User: How does this starting minibinder sit on its target, a SUKH-4 immunity protein from Micromonosporaceae?

Target: MLADETQTWQLLRDCDDPDHLEFPADYRQDRANARFNQLAGGLDAAFGGRCLIDRGQDASFHGRIDIPIVASATGRQLTVVISNFGDLAVLAVDNPGVWDDAETAELLHPVDANRIHRALDELGYTLIREDPLWEPYDGTVMYLREHAAKWWERYFDYL

Starting design: GPPRHETEEEYEERRALKRRLNAILANPGPDAADRLERELDAVPPGSEMYLFVLIAMRKLDEQQ

Computed backbone of the complex, before any changes:
């Protein structure tokens, strides 16, 4: 599914369980790993076998797939990041946090975008907007609010 | 590469800190809390790195 900004905010707030900061309550590691491996294999094949695949799950971060500059239509790296929460996925040009959503739309080639959107959708991932993730965290976890966290850390970079 | 709010040096420092924190949490030893406090003292309050050290301290307490 491709979420708009309103749907993105709804997902970020709905997934924000203060009792589950690294994994959602219903987390199944074997299922999450199998789905990510299918995604990684599909994207690697679609982009010529040159993707850098990071399966090193770390807290809220599940995994990352880098489509290198030699494989993208524009000559820029494309980065797909998967959260442990909410089937959430991000697609960034270069790296997350470098470009806002409007800039990303201009820099992302339609053929590359379509390949990635289809691969994510076929596996049940939700592609969210990136801009909300860089807003100050204002959810239910008090120490994240107090210490300058972003929504990014909550879902993709919690230690 | 780094988010737009970080330089390459800041990005590498943040990644190196996360590796150190996770190494402490994997094999804490008797001085783990002191090591985490030293890491906390070495980073600017209100920074993302400060947040990571606070999270590590919380995780250490949960192991004990």
């Amino acid at each position: 599914m491709l979420a708009d900004e309103t749907q993105t905010w709804q997902l970020l707030r709905d997934c924000d369980d203060p009792d589950h900061l690294e994994f959602p309550a219903d987390y199944r590691q074997d299922r999450a790993n199998a789905r990510f491996n299918q995604l990684a294999g599909g994207l690697d094949a679609a982009f010529g076998g040159r993707c850098l695949i990071d399966r090193g799950q770390d807290a809220s971060f599940h995994g990352r797939i880098d489509i290198p500059i030699v494989a993208s239509a524009t000559g820029r790296q494309l980065t797909v990041v998967i959260s442990n929460f909410g089937d959430l996925a991000v697609l960034a040009v270069d790296n997350p946090g470098v470009w806002d959503d409007a800039e990303t739309a201009e820099l992302l080639h339609p053929v590359d975008a379509n390949r990635i959107h289809r691969a994510l959708d076929e596996l049940g991932y939700t592609l969210i907007r990136e801009d909300p993730l860089w807003e100050p965290y204002d959810g239910t976890v008090m120490y994240l609010r107090e210490h300058a966290a972003k929504w990014w850390e909550r879902y993709f970079d919690y230690l | 590469g780094p988010p737009r709010h970080e330089t390459e040096e800041e990005y590498e420092e943040r990644r190196a800190l996360k590796r150190r924190l996770n190494a402490i949490l994997a094999n804490p030893g008797p001085d783990a809390a002191d090591r985490l406090e030293r890491e906390l003292d070495a980073v600017p309050p209100g920074s993302e790195m400060y947040l990571f050290v606070l999270i590590a301290m919380r995780k250490l307490d949960e192991q004990q």

Advisor: The binder's opening loop lies along the target loop around Gly97 and Val98, with binder His5 against target Trp134. From helix 1, Arg14 and Lys18 form salt bridges with target Asp157. Helix 3 sets Leu51, Phe52 and Ile55 against a target surface that includes Tyr143, Leu144 and Leu159. Structures and outcomes alike are computed, with each verdict coming from a model's rating of the interface rather than an experiment.

User: With that as the template, what do glutamate 6 to isoleucine and tyrosine 50 to leucine do?

Advisor: This mutant is predicted to bind far better and becomes the template. Glu6 has no stable partner, whereas Ile6 rests on target Trp134 and forms a backbone hydrogen bond with Gly97. Position 50 merely gives up a glancing contact with target His147. The new hydrophobic contact is a plausible source of the gain, although the replacements are not tested separately.

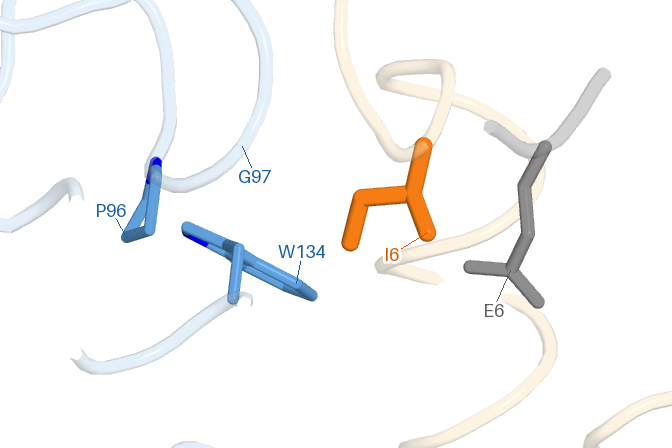
Glutamate 6 to isoleucine, with the old side chain gray, the new one orange, and target Pro96, Gly97 and Trp134 blue. Throughout, dashed lines are the polar contacts of just the one model drawn; a bond that most other predictions lack is treated as absent in the text.

User: What about arginine 4 to glutamate with isoleucine 6 to threonine?

Advisor: It scores far below the template and cannot be placed reliably. In the template, Arg4 forms salt bridges with target Asp100 and Glu103. Glutamate would presumably repel those acids, while threonine offers target Trp134 less hydrophobic surface.

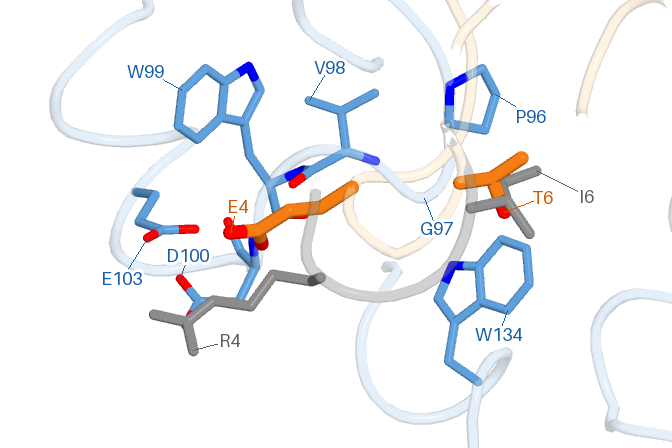
Arginine 4 to glutamate and isoleucine 6 to threonine, laid onto the template's pose near target Asp100, Glu103 and Trp134.

User: And tyrosine 11 to tryptophan with arginine 15 to tyrosine?

Advisor: The pair is predicted to be very damaging, leaving the binding arrangement uncertain. The template's Tyr11 lies against target Arg64 and Pro96, hydrogen bonding to the former, and its Arg15 pairs with target Asp54. Tryptophan may be too bulky here, and tyrosine cannot supply the salt bridge.

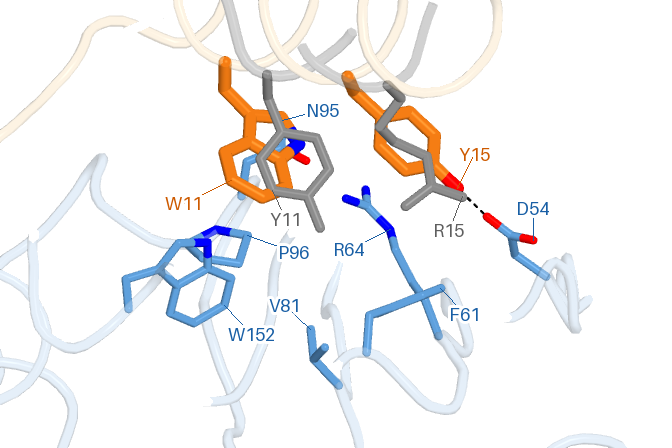
Tyrosine 11 to tryptophan and arginine 15 to tyrosine, with target Asp54, Phe61, Arg64 and Pro96.

User: How do isoleucine 55 to arginine and lysine 59 to arginine fare?

Advisor: This mutant is predicted to bind far worse, with no trustworthy placement. Ile55 normally sits among target Tyr143, Tyr158 and Leu159, while Lys59 pairs with target Glu22. Putting a charge into that hydrophobic patch is probably costly, though the larger group at 59 could also contribute.

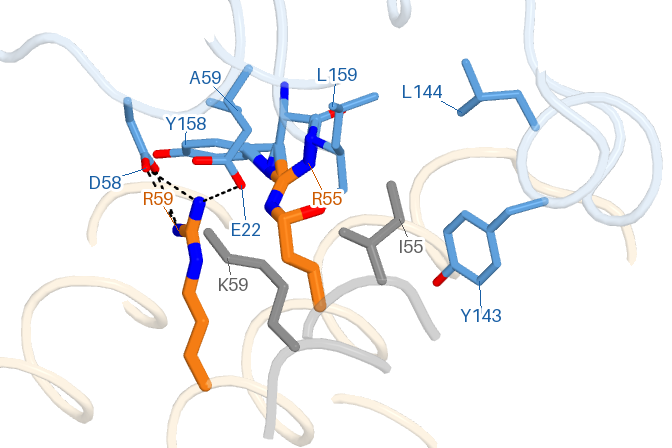
Isoleucine 55 to arginine and lysine 59 to arginine, with target Glu22, Tyr143, Tyr158 and Leu159.

User: What follows from glutamate 8 to histidine and glutamate 48 to alanine?

Advisor: They are predicted to be advantageous, and both enter the template. Where Glu8 only leans on target Asn95, His8 hydrogen bonds to it. Ala48 gives up a salt bridge with target Lys150 but removes a negative charge beside target Glu153. Shedding acids plausibly suits this acidic surface.

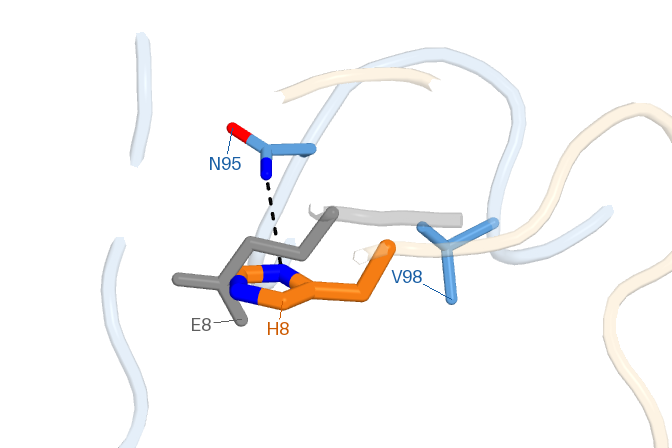
Glutamate 8 to histidine, beside target Asn95 and Val98.

User: What about histidine 5 to arginine with alanine 48 to leucine?

Advisor: It scores below the template. Arg5 turns histidine's hydrogen bond with target Asp131 into a salt bridge, and Leu48 meets target Ala149 and Glu153, while binder Leu51 loses touch with Glu153. These mostly reasonable contacts do not explain the decline.

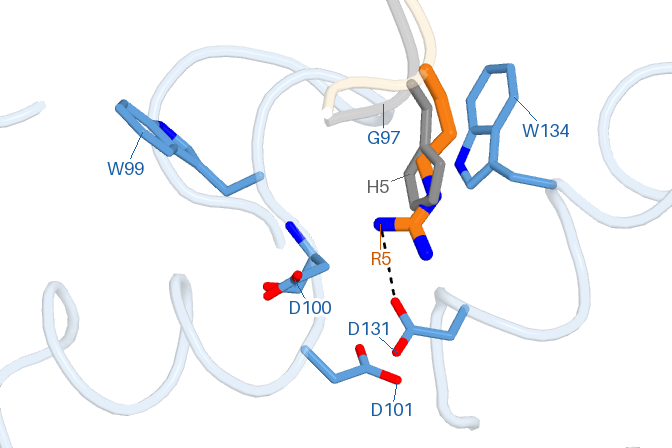
Histidine 5 to arginine, near target Gly97, Asp100, Asp131 and Trp134.

User: And isoleucine 6 to tyrosine with leucine 54 to histidine?

Advisor: Predicted binding is far worse. Tyr6 still touches target Trp134 and adds a hydrogen bond to Glu153, and His54 engages target Tyr143 and His147 more closely than leucine does. However, hydrogen bonds from binder His5 to target Asp131 and from binder Glu12 to target Asn95 disappear, suggesting that the new contacts come at the expense of existing ones.

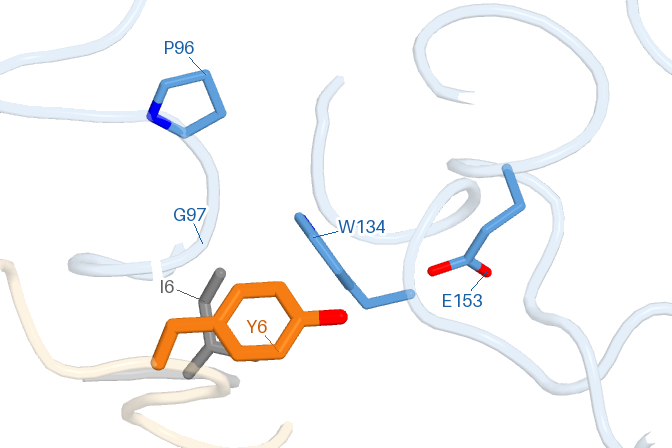
Isoleucine 6 to tyrosine, with target Gly97, Trp134 and Glu153.

User: What do arginine 15 to glutamate and phenylalanine 52 to tyrosine do?

Advisor: They are predicted to be tolerated, scoring about level, so the template stays. Glu15 loses the salt bridge to target Asp54 and faces like charges, but arginine's positive charge no longer sits beside target Arg64. Tyr52 adds a hydrogen bond to target Asp157. The gains and losses may cancel.

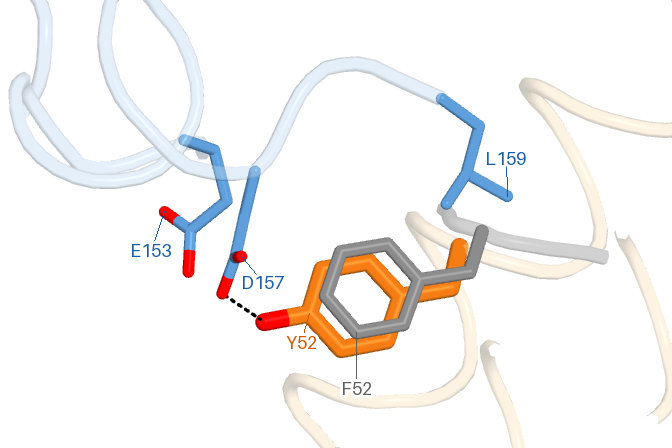
Phenylalanine 52 to tyrosine, with target Glu153, Asp157 and Leu159.

User: How about histidine 5 to isoleucine with isoleucine 6 to phenylalanine?

Advisor: This mutant scores far below the template. Both positions keep their contacts with target Gly97 and Trp134, but Ile5 cannot make histidine's hydrogen bond to target Asp131. That loss may matter, as may the change of shape at 6.

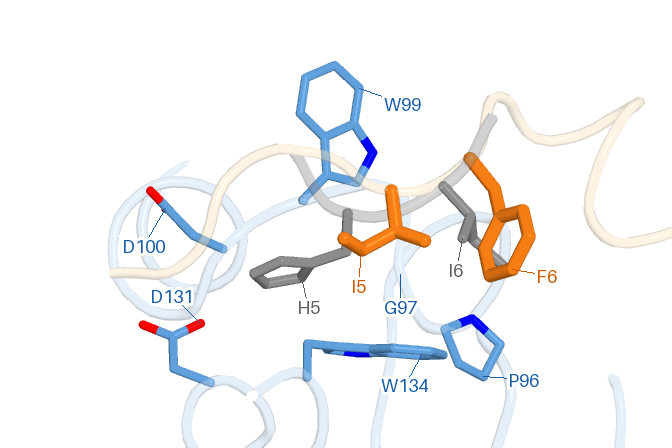
Histidine 5 to isoleucine and isoleucine 6 to phenylalanine, with target Gly97, Asp131 and Trp134.

User: And histidine 5 to serine with isoleucine 6 to asparagine?

Advisor: The mutant is predicted to bind worse. Both residues leave target Trp134, Asn6 bonds instead to target Asn95 and Pro96, and the binder shifts, taking its Tyr11 away from those same residues. Small polar side chains seem unable to hold the loop against the tryptophan.

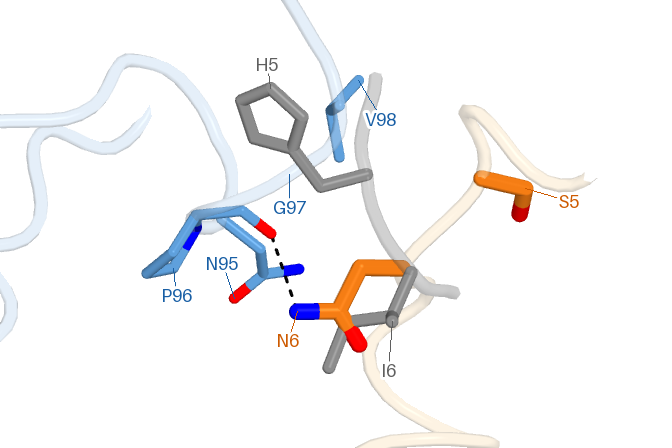
Histidine 5 to serine and isoleucine 6 to asparagine, with the old binder laid onto the new pose near target Asn95, Pro96 and Gly97.

User: What about glycine 1 to glutamine and arginine 4 to leucine?

Advisor: Together they are predicted to be damaging. Position 1 only grazes target Trp99 either way. Leu4 keeps the backbone hydrogen bond to target Val98 but forfeits the salt bridges to Asp100 and Glu103, and binder His5 loses its bond to target Asp131. Like the glutamate mutant, this suggests a preference for positive charge at 4.

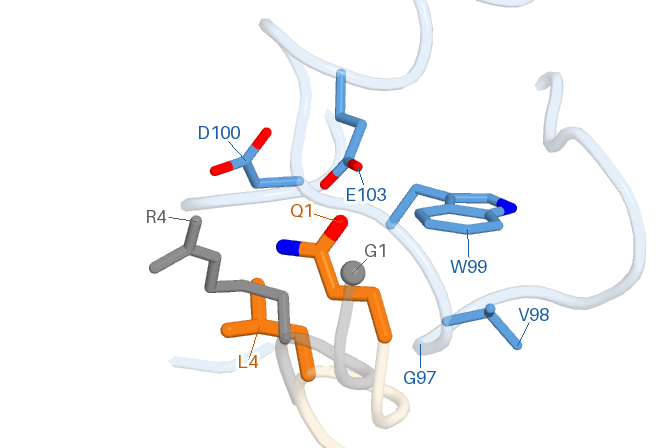
Glycine 1 to glutamine and arginine 4 to leucine, with target Val98, Trp99, Asp100 and Glu103.

User: How does histidine 5 to leucine with arginine 58 to methionine compare?

Advisor: It scores far below the template. Met58 lies on target Tyr143 as arginine does, and Leu5 still meets target Trp134. The hydrogen bond to target Asp131 is gone, however, and binder Leu51 loses target His147. Hydrophobic contact alone appears insufficient at 5, though the replacement at 58 may share the blame.

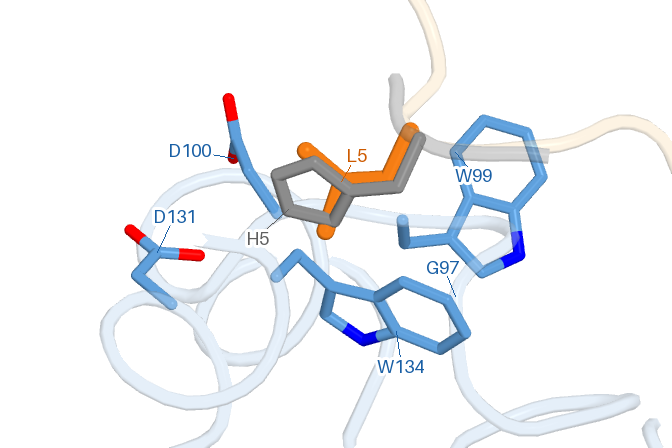
Histidine 5 to leucine, near target Gly97, Asp131 and Trp134.

User: What do proline 3 to glycine and asparagine 22 to leucine do?

Advisor: This mutant is predicted to bind better and takes over as the template. Pro3 only brushes target Val98, whereas Gly3 forms a backbone hydrogen bond with it, perhaps helped by glycine's flexibility. Binder Gly1 and Pro2 also settle onto target Glu103 and Trp99, respectively. Leu22 keeps asparagine's contact with target Gln57 and adds hydrophobic packing against Leu159. Either replacement could account for the gain.

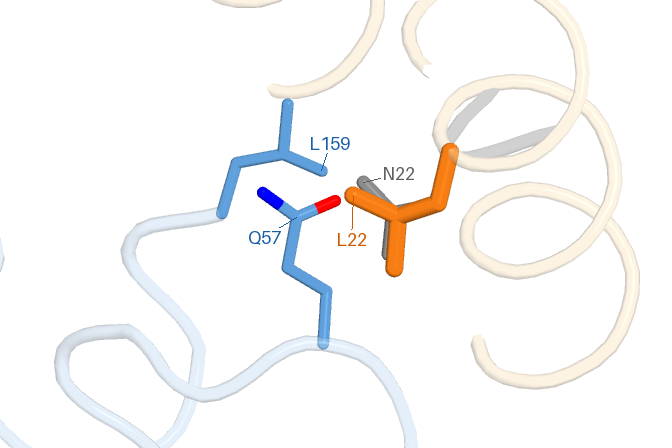
Asparagine 22 to leucine, with target Gln57 and Leu159.

User: And proline 2 to glutamate with histidine 5 to glutamate?

Advisor: The pair is predicted to be severely damaging. Glu2 lets go of target Trp99, and Glu5 abandons target Gly97 and Asp131 for a salt bridge with Lys150. Binder Gly3 and Arg4 lose their backbone bonds to target Val98. Repulsion from nearby target acids may be lifting the loop away.

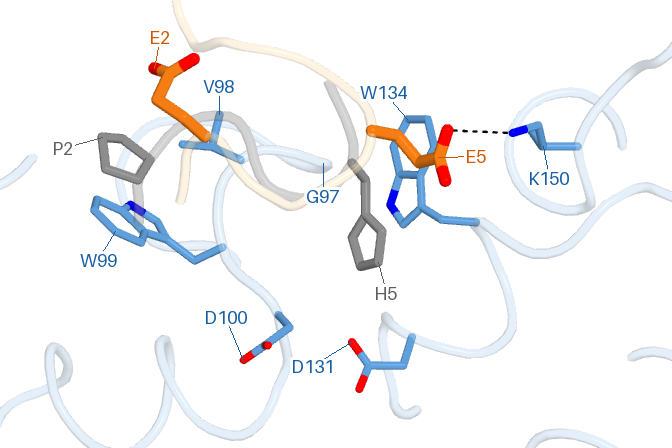
Proline 2 to glutamate and histidine 5 to glutamate, with target Trp99, Asp131, Trp134 and Lys150.

User: What about tyrosine 11 to isoleucine with phenylalanine 52 to glutamine?

Advisor: It scores far below the template, and its position is too uncertain to read new contacts. The template's Tyr11 nestles against target Asn95, Pro96 and Trp152, and its Phe52 against target Asp157. Removing both rings probably weakens the packing of both helices.

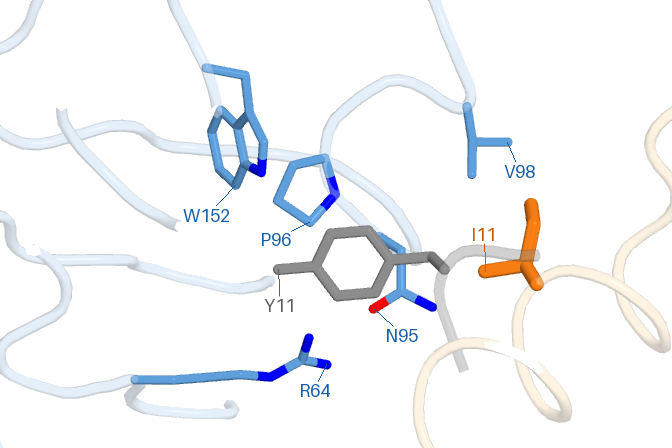
Tyrosine 11 to isoleucine, laid onto the template's pose near target Asn95, Pro96 and Trp152.

User: How do isoleucine 6 to methionine and tyrosine 11 to phenylalanine fare?

Advisor: The mutant is predicted to bind far worse, conservative as it looks. Met6 retains target Trp134, but Phe11 trades target Pro96 and Trp152 for Arg64, and binder His5 and Glu12 lose their hydrogen bonds to target Asp131 and Asn95. Isoleucine's branching or tyrosine's hydroxyl may help position this region.

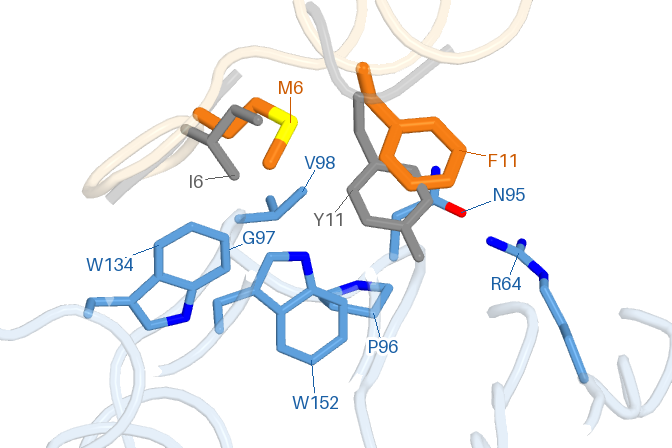
Isoleucine 6 to methionine and tyrosine 11 to phenylalanine, with target Arg64, Pro96, Trp134 and Trp152.

User: And glycine 1 to proline with histidine 8 to asparagine?

Advisor: These are predicted to be tolerated without clear gain, so the template is unchanged. Pro1 loses glycine's backbone hydrogen bond to target Glu103. Asn8 preserves the bond to target Asn95 and also touches Val98, suggesting that another neutral polar residue can do histidine's job.

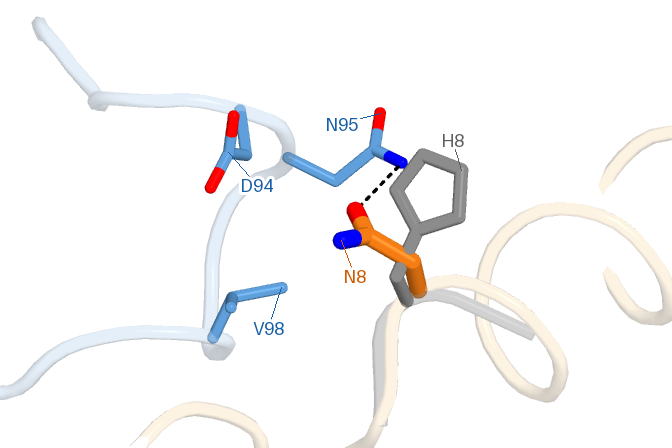
Histidine 8 to asparagine, with target Asp94, Asn95 and Val98.

User: Which design ranks highest overall?

Advisor: The highest-ranked design is: GPGRHITHEEYEERRALKRRLLAILANPGPDAADRLERELDAVPPGSAMLLFVLIAMRKLDEQQ

It carries proline 3 to glycine, glutamate 6 to isoleucine, glutamate 8 to histidine, asparagine 22 to leucine, glutamate 48 to alanine and tyrosine 50 to leucine. It is predicted to bind far better than the start, with a confidently modelled interface.

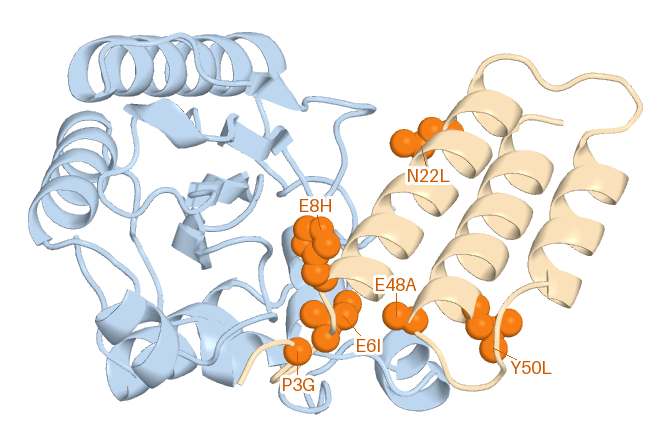
The whole final complex, with the target pale blue, the binder pale orange and side chains that differ from the start as orange spheres.

User: What does this target want from a binder?

Advisor: The predictions favor an opening loop whose backbone bonds to target Gly97 and Val98, with glycine at 3, arginine at 4 near target Asp100, histidine at 5 reaching target Asp131 and Trp134, and isoleucine at 6 on that same tryptophan. In helix 1, they favor a neutral hydrogen-bonding residue at 8, tyrosine at 11, basic residues facing target Asp157, and leucine at 22 against target Leu159. In helix 3, they favor a small neutral residue at 48, an aromatic ring at 52 and hydrophobic packing at 55.

Because the replacements come in pairs, each preference is an inference. The predictions argue against acids in the opening loop, a charge at 55, and exchanging binder His5, Ile6 or Tyr11, even for similar side chains.